The starting design was a nanobody directed at a PadR family transcriptional regulator from Saccharothrix saharensis. All structures and effects on binding described here came from a structure prediction model, and none from a laboratory test.

Target sequence: MTPHTRVVLAAVLANHARGEETYGSAVSTERGMYPATVIPILHRIEVLGWLTSRVESDDEWPGDRPRRRYYRPVPGYDARIRDALAEADRRRPLPTLAPLPAKRRTNPG

Starting nanobody: QVQLQESGGGLVQAGGSLRLSCAASGSISSFNNLTWYRQAPGKQREWVATMIRSGDTSYASSVEGRFTLSRDNAKNTVYLQMNSLKPEDTAVYYCNLGSPGREYWGQGTQVTVSS

This is the structural model for those sequences.
């Protein structure tokens, strides 16, 4: 399991724990990853069968941007994803993959 | 468009067994996940069991060890074998098949377990 895949899945689980679905640009913003990296990961894990998705409904969509695709764990697989992440961490621990803090300003402008 | 039809429900005594079937109008081998839910009167719909494309299965703790998912790709049918049934298993059981961006629901089959 690649580090980028681990970050994306951790974000999905965090949102799911809050009762929220996940869309690609939210992960990109929150985790400091390019959409071109995030979106293929979400799709690949959905094809595997660990995630499922829905397209933004007419009631949700403002019409001035492409419709979002919302992902959530397939029922019964939030625990399986959590276990897979724990196993990956035991084999190769990663530091927090959250975006690094902005560099300290050396001169207040 | 895929249509799903559940069958095999009915009335059974506690401790008994039933096998539910979910027949699909098209190939099930292309779906990413195959899921059973149930809904008892006055309660929210509850997840029961899931099979993903690889054949791996997951079960709710309330049914694990008693219920078994299987599939027959040649017959486009998903099965839920329910053993050691309890009155709390009484519900309408729904089949759900998922693919990227889509899911399909059956109309449900009633299971009633008498004490």
């Amino acid at each position: 399991m690649t580090p980028h895949t681990r970050v994306v899945l951790a974000a999905v689980l965090a949102n799911h724990a809050r009762g929220e679905e996940t869309y690609g640009s939210a992960v990109s913003t929150e985790r400091g990853m390019y959409p071109a990296t995030v979106i293929p990961i979400l799709h690949r894990i959905e094809v595997l069968g660990w995630l499922t998705s829905r397209v933004e409904s007419d009631d949700e969509w403002p019409g001035d941007r492409p419709r979002r695709r919302y992902y959530r764990p397939v029922p019964g697989y939030d625990a399986r994803i959590r276990d897979a992440l724990a196993e990956a961490d035991r084999r190769r621990p990663l530091p927090t993959l959250a975006p690094l803090p902005a560099k300290r300003r050396t001169n207040p402008g | 468009q895929v249509q799903l039809q559940e069958s095999g429900g009915g009335l059974v005594q506690a401790g008994g067994s039933l096998r539910l079937s979910c027949a699909a109008s098209g190939s099930i081998s292309s779906f990413n996940n195959l899921t059973w839910y149930r809904q008892a009167p006055g309660k929210q719909r509850e997840w029961v069991a899931t099979m993903i494309r690889s054949g791996d299965t997951s079960y709710a703790s309330s049914v694990e060890g008693r219920f078994t998912l299987s599939r027959d790709n040649a017959k486009n049918t998903v099965y839920l074998q329910m053993n050691s049934l309890k009155p709390e298993d009484t519900a309408v059981y729904y089949c759900n098949l998922g693919s990227p961006g889509r899911e399909y629901w059956g109309q449900g089959t009633q299971v009633t377990v008498s004490s």

Residues are numbered sequentially along each chain, without an antibody numbering scheme. Edited positions always belong to the binder.

The nanobody sat across a target helix and the loops beside it. In CDR1, N32 hydrogen-bonded to the backbone of target E46 and leaned on target V47, while N33 met target V74. Framework Y37 and W47 covered target P75. In CDR2, T50, I52 and S58 lay along target G49 and V74 to Y77, and D56 held target Y77 and R80 through polar contacts. From CDR3, P100 and G101 reached target E46 and S53. Each variant was compared with the incumbent, the best design up to that point.

## Variant 1

R53F, D56N and G101Y together were predicted to bind far worse, and the model could not place the nanobody reliably. R53 had only grazed target V47 and L48, but D56 had formed a salt bridge with target R80, and the backbone of G101 had hydrogen-bonded to target E46 and S53. Removing the charge or crowding that backbone could each have contributed.

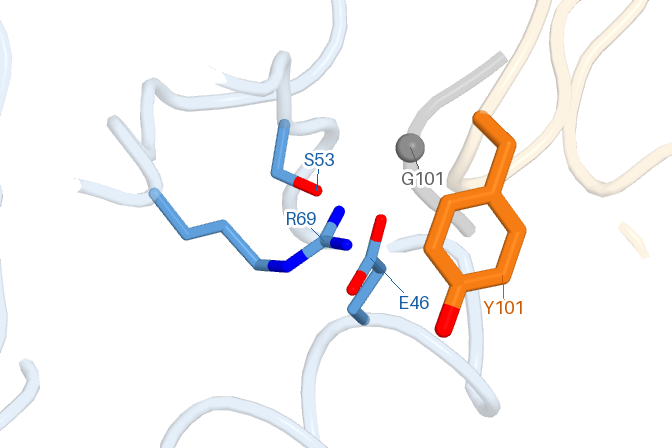
G101Y near target E46, S53 and R69, with the old side chain in gray, the new one in orange and target residues in blue. The close-ups each come from a single predicted structure, whose polar contacts are dashed; a bond that most other predictions lack is treated as absent in the text.

## Variant 2

With S58E and R102H, computed binding went up. S58 had hydrogen-bonded to the backbone of target G76. The longer, acidic glutamate stayed against target G76 and Y77 and reached target R80 to form a salt bridge. Position 102 went from brushing target S53 to a main-chain hydrogen bond with it. Binder T35 also settled against target P75, while T57 lost its bond to target R80. Either edit could have supplied the gain, and both entered the new incumbent.

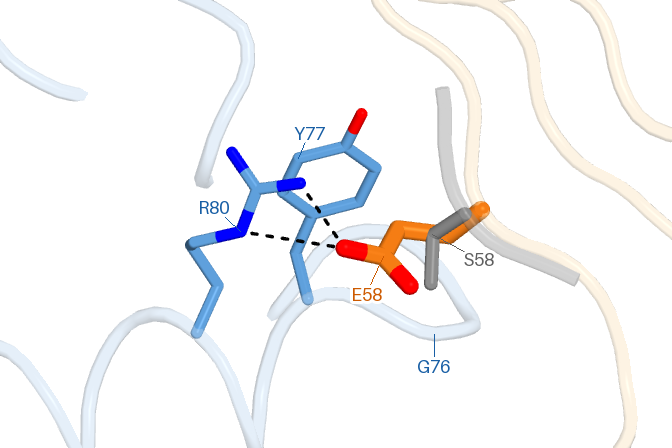
S58E beside target G76, Y77 and R80.

## Variant 3

The variant carrying S99N and E103Q was expected to be a weaker binder. Position 99 stayed marginal, near target E46. Neutral Q103 exchanged the salt bridge to target R72 for hydrogen bonds to target T52 and S53, and binder T35 left target P75. The new bonds may not have made up for the lost charge pair.

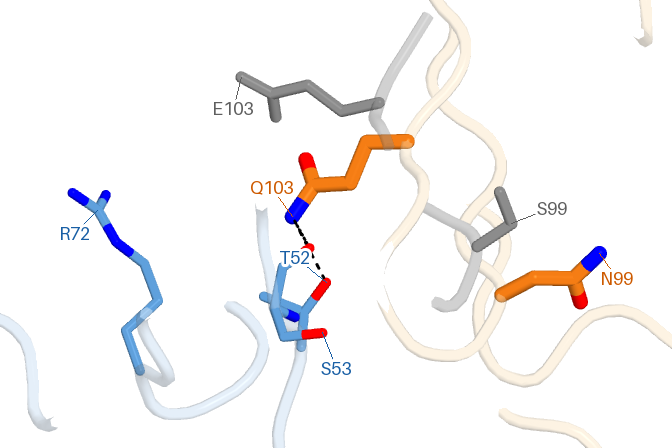
E103Q and S99N with target T52, S53 and R72.

## Variant 4

D56M and T57W were predicted to be highly damaging. Methionine kept the backbone bond to target Y77 and lay against target R80, but could not reproduce the aspartate's side-chain hydrogen bond or salt bridge. W57, replacing a barely engaged threonine, bonded to target Y77 only through its backbone, and binder E58 lost touch with target G76. Hydrophobic bulk seemed a poor substitute for polar pairing here.

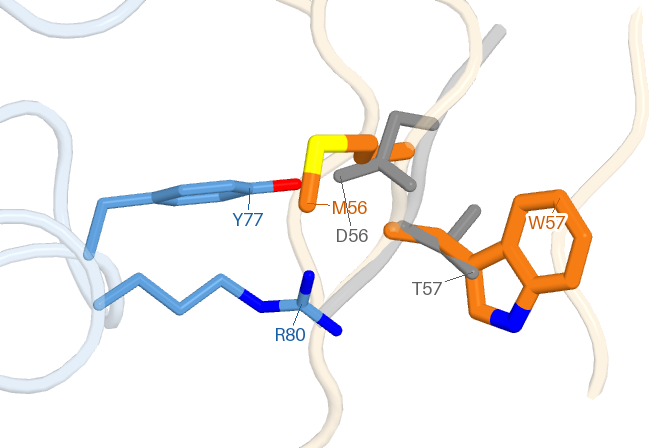
D56M and T57W next to target Y77 and R80.

## Variant 5

Computed binding went down sharply with T50P, G98D and G101D, and no dependable pose emerged. T50 had touched target V74 and Y77 and hydrogen-bonded to the backbone of target P75. G98 had skimmed target T52, and G101 had paired its main chain with target S53 and V55. Proline can disrupt a strand, and aspartate needs more room than glycine, so several causes were plausible.

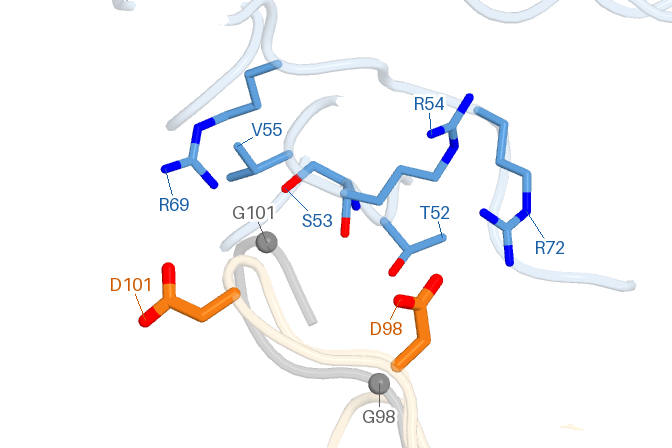
G101D and G98D, laid onto the incumbent's pose, near target T52 to V55, R69 and R72.

## Variant 6

N32S with G101L was predicted to bind much more weakly, leaving the binding position unresolved. N32 had been making only faint contact with target E46, V47 and G49. G101 was the likelier sensitive site, since a leucine could obstruct the close backbone approach to target S53 and V55.

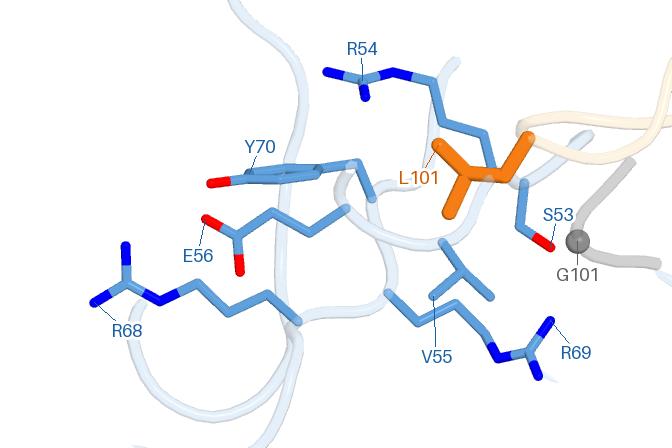
G101L, superimposed on the incumbent's pose, among target S53 to E56 and R68 to Y70.

## Variant 7

N33L and G98R gave a design expected to be a far weaker binder. L33 kept the contact with target V74 and added target G49. R98 hydrogen-bonded to target T52 and S53, which glycine had hardly engaged, and binder T57 regained target R80. However, binder G101 lost a bond to target S53, E103 its salt bridge to target R72, and T35 its contact with target P75. The arginine may have disturbed CDR3 more than its own bonds repaid.

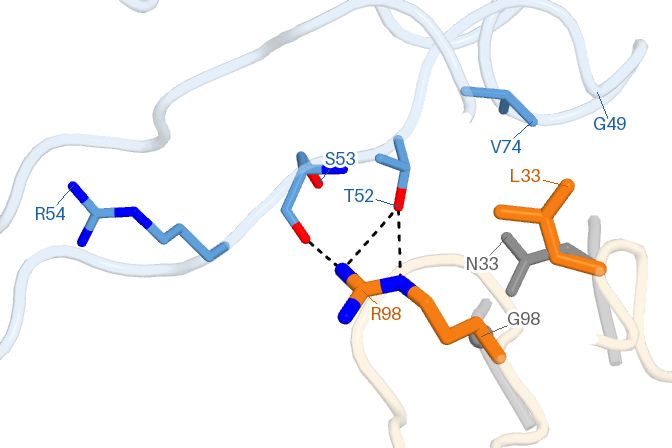
N33L and G98R with target G49, T52, S53, R54 and V74.

## Variant 8

The pair T57L and G98D was predicted to bind far worse, with no trustworthy placement. T57 had lain at the edge of target Y77 and R80, and G98 at the edge of target T52. Such slight contacts did not explain the result, though every variant that filled position 98 had now fared badly.

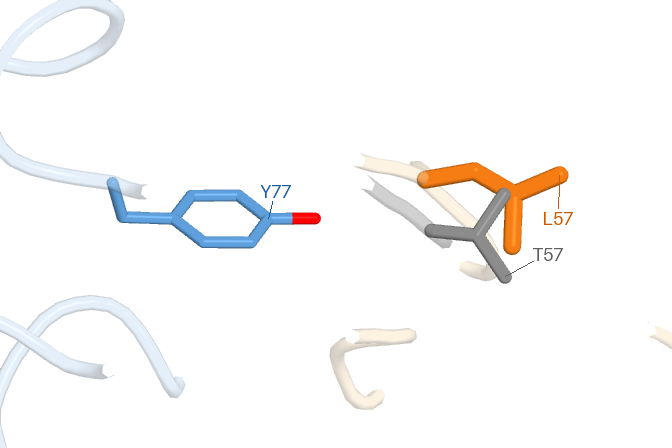
T57L near target Y77.

## Variant 9

For S99H and G101P, computed binding fell steeply and the pose became uncertain. S99 had scarcely touched target E46 and S53. Proline has no backbone NH and restricts the chain's shape, which would be expected to hinder the pairing that G101 had made with target S53 and V55.

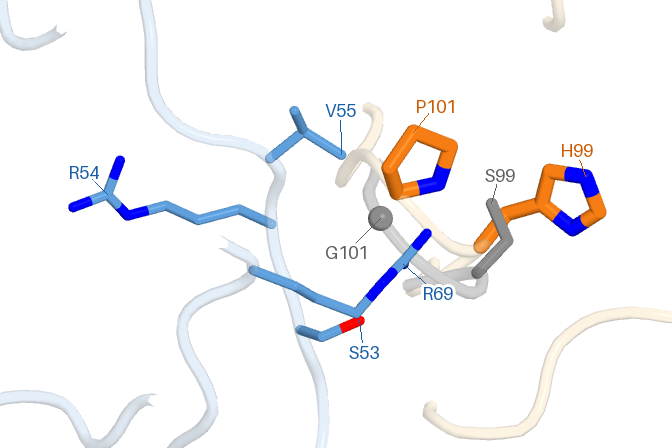
G101P and S99H, placed on the incumbent's pose, beside target S53 to V55 and R69.

## Variant 10

E58F and P100K were predicted to be severely damaging. The phenylalanine still lay against target Y77 and R80, but without the salt bridge or the contact with target G76. K100 gave up the proline's seat on target E46 and merely brushed target R69. Binder T50 and D56 both lost their contacts with target Y77, suggesting that the disturbance spread through CDR2.

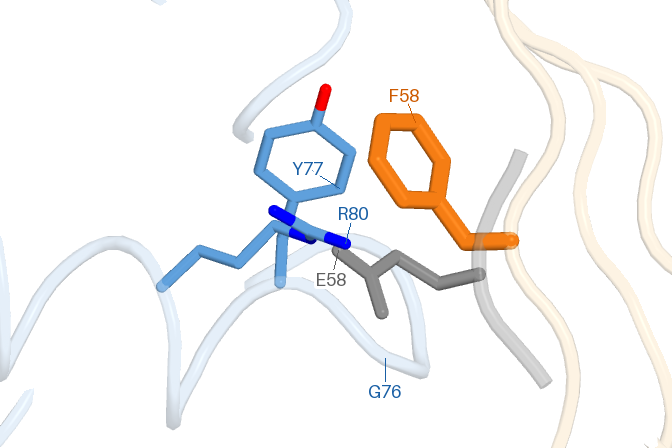
E58F with target G76, Y77 and R80.

## Variant 11

With I52L and E58D, the nanobody was expected to be a much weaker binder and could not be positioned with confidence. I52 had fitted against target G49 and Y77, and E58 had paired with target R80. Both edits preserved chemical character, so altered branching or shorter reach may have mattered.

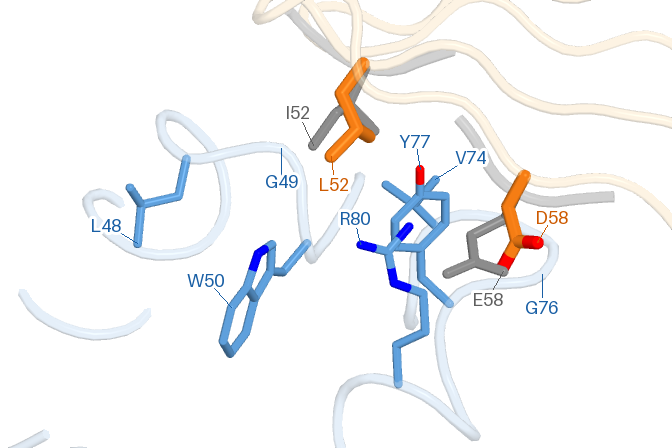
I52L and E58D near target L48 to W50, V74, G76, Y77 and R80.

## Variant 12

N32A and H102R were predicted to bind far more weakly, with no settled pose. Previously, N32 had lightly touched target E46, V47 and G49, and H102 had bonded to target S53 through its main chain, which arginine could also do in principle. The contacts offered no clear explanation.

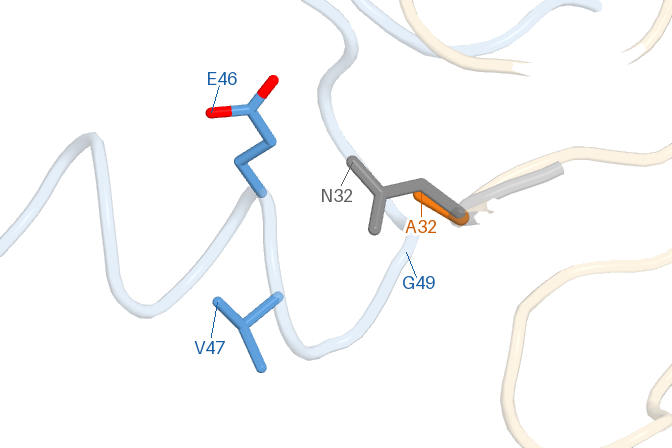
N32A, overlaid on the incumbent's pose, near target E46, V47 and G49.

## Variant 13

Computed binding dropped greatly after T35A and T50I, and the modelled complex was unreliable. Both threonines had met the target loop around P75. Alanine offered less surface to that proline ring, while isoleucine lacked the hydroxyl with which T50 could bond to its backbone. Either change might have loosened the fit.

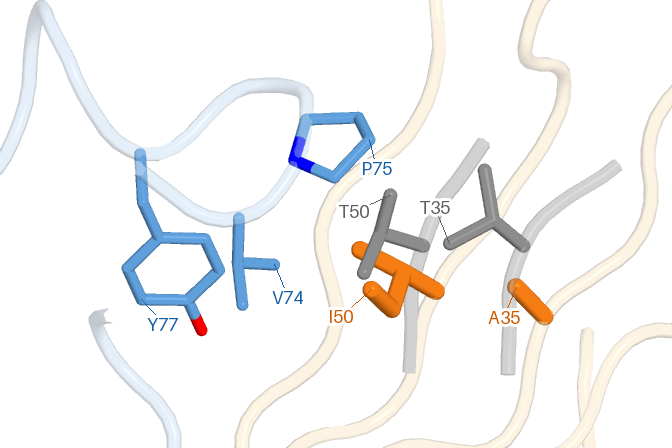
T50I and T35A beside target V74, P75 and Y77.

## Variant 14

The combination of N32G and R53Y was predicted to bind much worse and yielded no credible pose. N32 had been peripheral and R53 had just grazed target V47, so lost contacts explained little. This was the second variant with an aromatic residue at 53 to lose its pose, though neither isolated that edit.

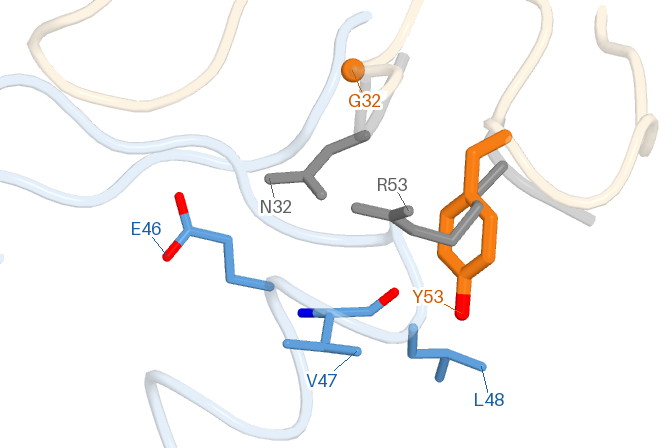
R53Y and N32G, set onto the incumbent's pose, with target E46, V47 and L48.

## Variant 15

D56N and E58N were predicted to bind more weakly. N56 kept the hydrogen bonds to target Y77 and also bonded to target R80. N58 bonded to the backbone of target G76 and still touched target Y77. Neither amide could form a salt bridge, however, suggesting that target R80 preferred at least one acidic partner.

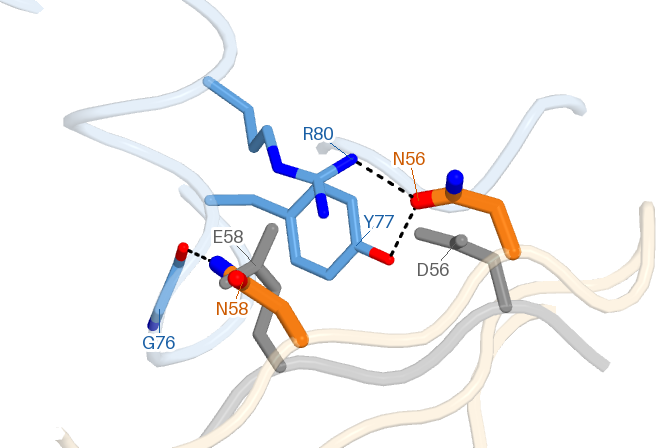
E58N and D56N facing target G76, Y77 and R80.

## Variant 16

N33F, T57S and H102R were together predicted to be advantageous. N33 had touched only target V74, whereas the phenyl ring spread across target T52, V74 and P75, a largely nonpolar patch suited to it. S57 made backbone hydrogen bonds to target Y77 and R80, which threonine had barely reached. R102 had no stable target contact, and binder T35, E58 and G101 lost contacts with target P75, G76 and S53, respectively. The broader packing and new bonds plausibly outweighed these losses. All three edits were carried into the new incumbent.

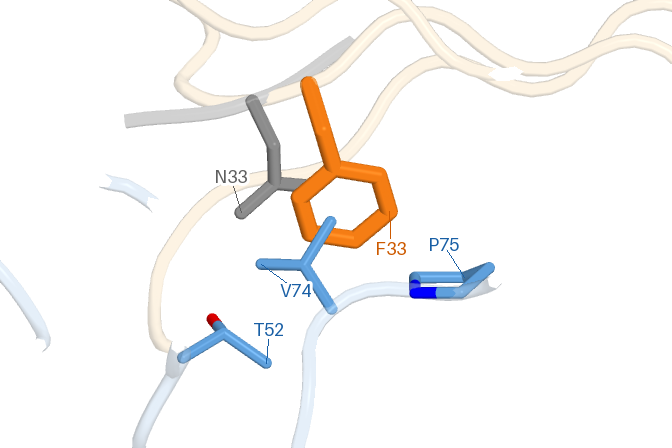
N33F against target T52, V74 and P75.

## Variant 17

S57L, E58D and E103K produced a design expected to be a far weaker binder. L57 kept the backbone bond to target R80 but not to Y77. The shorter D58 lost the salt bridge and hardly touched target G76 and R80. K103 met target T52 and S53 instead of pairing with target R72, whose charge it now shared. The pose shifted, bringing binder N32 onto target E46 and V47, while F33 left target P75 and T50 and D56 lost contacts with target Y77. No single edit could be blamed.

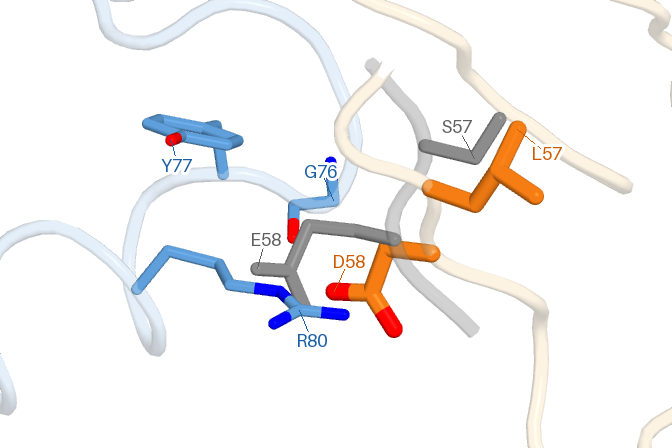
E58D and S57L near target G76, Y77 and R80.

## Variant 18

N32A with T35V was predicted to bind more tightly. Position 32 had no lasting target contact before or after. Valine replaced the threonine's hydroxyl with a methyl group and turned a glancing touch on target P75 into real packing, the likelier source of the gain. This became the incumbent. N32A and H102R, unfavorable together in variant 12, were now both present, suggesting that their effect depended on the surrounding residues.

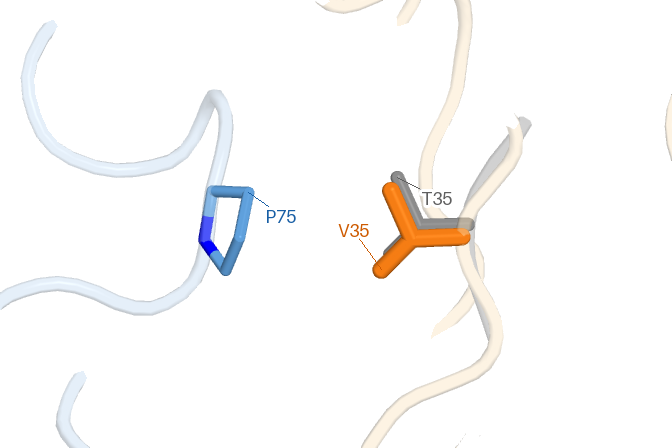
T35V beside target P75.

## Variant 19

On adding A32S and E58P, computed binding went up. Where alanine had made no steady contact, S32 hydrogen-bonded to the backbone of target E46 and V47 and rested against the latter. A small hydroxyl suits the exposed carbonyls at a helix end. P58 gave up the salt bridge but fitted against target G76, Y77 and R80. The pose shifted, so that binder R53 gained packing and a main-chain bond with target L48, and D56 lay against target R80. Binder T50 left target Y77, and D56 and S57 lost their backbone bonds to it. Both edits were kept, though their contributions could not be separated.

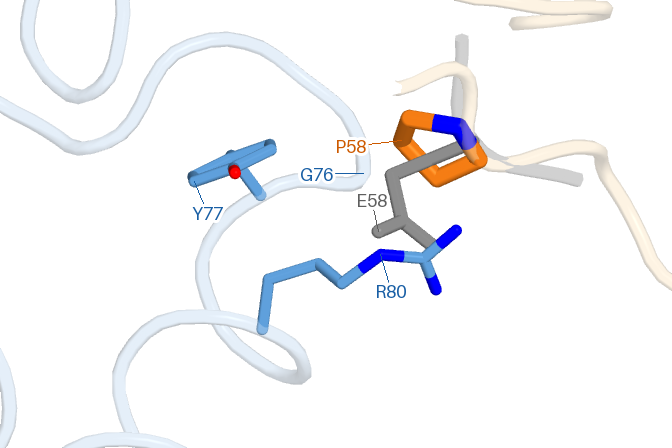
E58P with target G76, Y77 and R80.

## The final design

Variant 19 was the best design overall, with a confidently modelled interface, and was predicted to bind far better than the start. Its net edits were N32S, N33F, T35V, T57S and S58P.

Final nanobody: QVQLQESGGGLVQAGGSLRLSCAASGSISSFSFLVWYRQAPGKQREWVATMIRSGDSPYASSVEGRFTLSRDNAKNTVYLQMNSLKPEDTAVYYCNLGSPGREYWGQGTQVTVSS

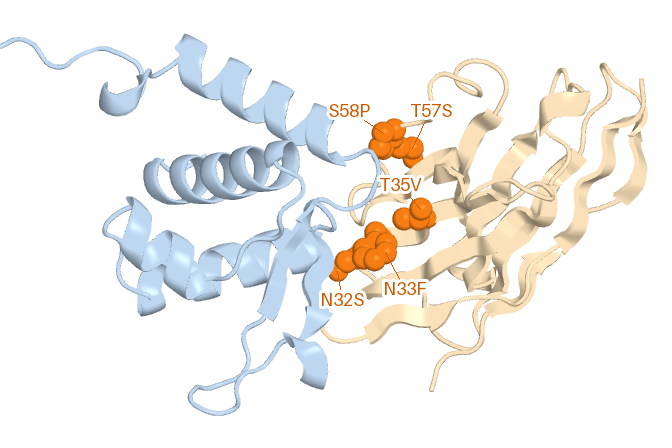
The whole final complex, with the target in pale blue, the binder in pale orange and side chains that differ from the start as orange spheres.

The predictions favored nonpolar cover for target T52 and V74 to G76, supplied by binder F33, V35 and W47, with T50 bonding to the backbone of target P75. Around target Y77 and R80, they favored an acid at binder position 56, a small residue at 57 and a close fit from I52 and P58. Glutamate also served at 58, but its charge was dispensable with D56 present. At the target helix, the favored arrangement had binder S32 and R53 bonding to the backbone from target E46 to L48, and P100 resting on target H43, E46 and V47.

The predictions argued against replacing binder G98, G101 or E103, although these were not among the final design's main contacts. They also disfavored removing the charge at 56, bulky residues at 57, aromatics at 53, and aspartate or phenylalanine at 58. Because every variant combined edits, these preferences remained inferences, best supported where a pattern recurred, as with the four replacements of G101.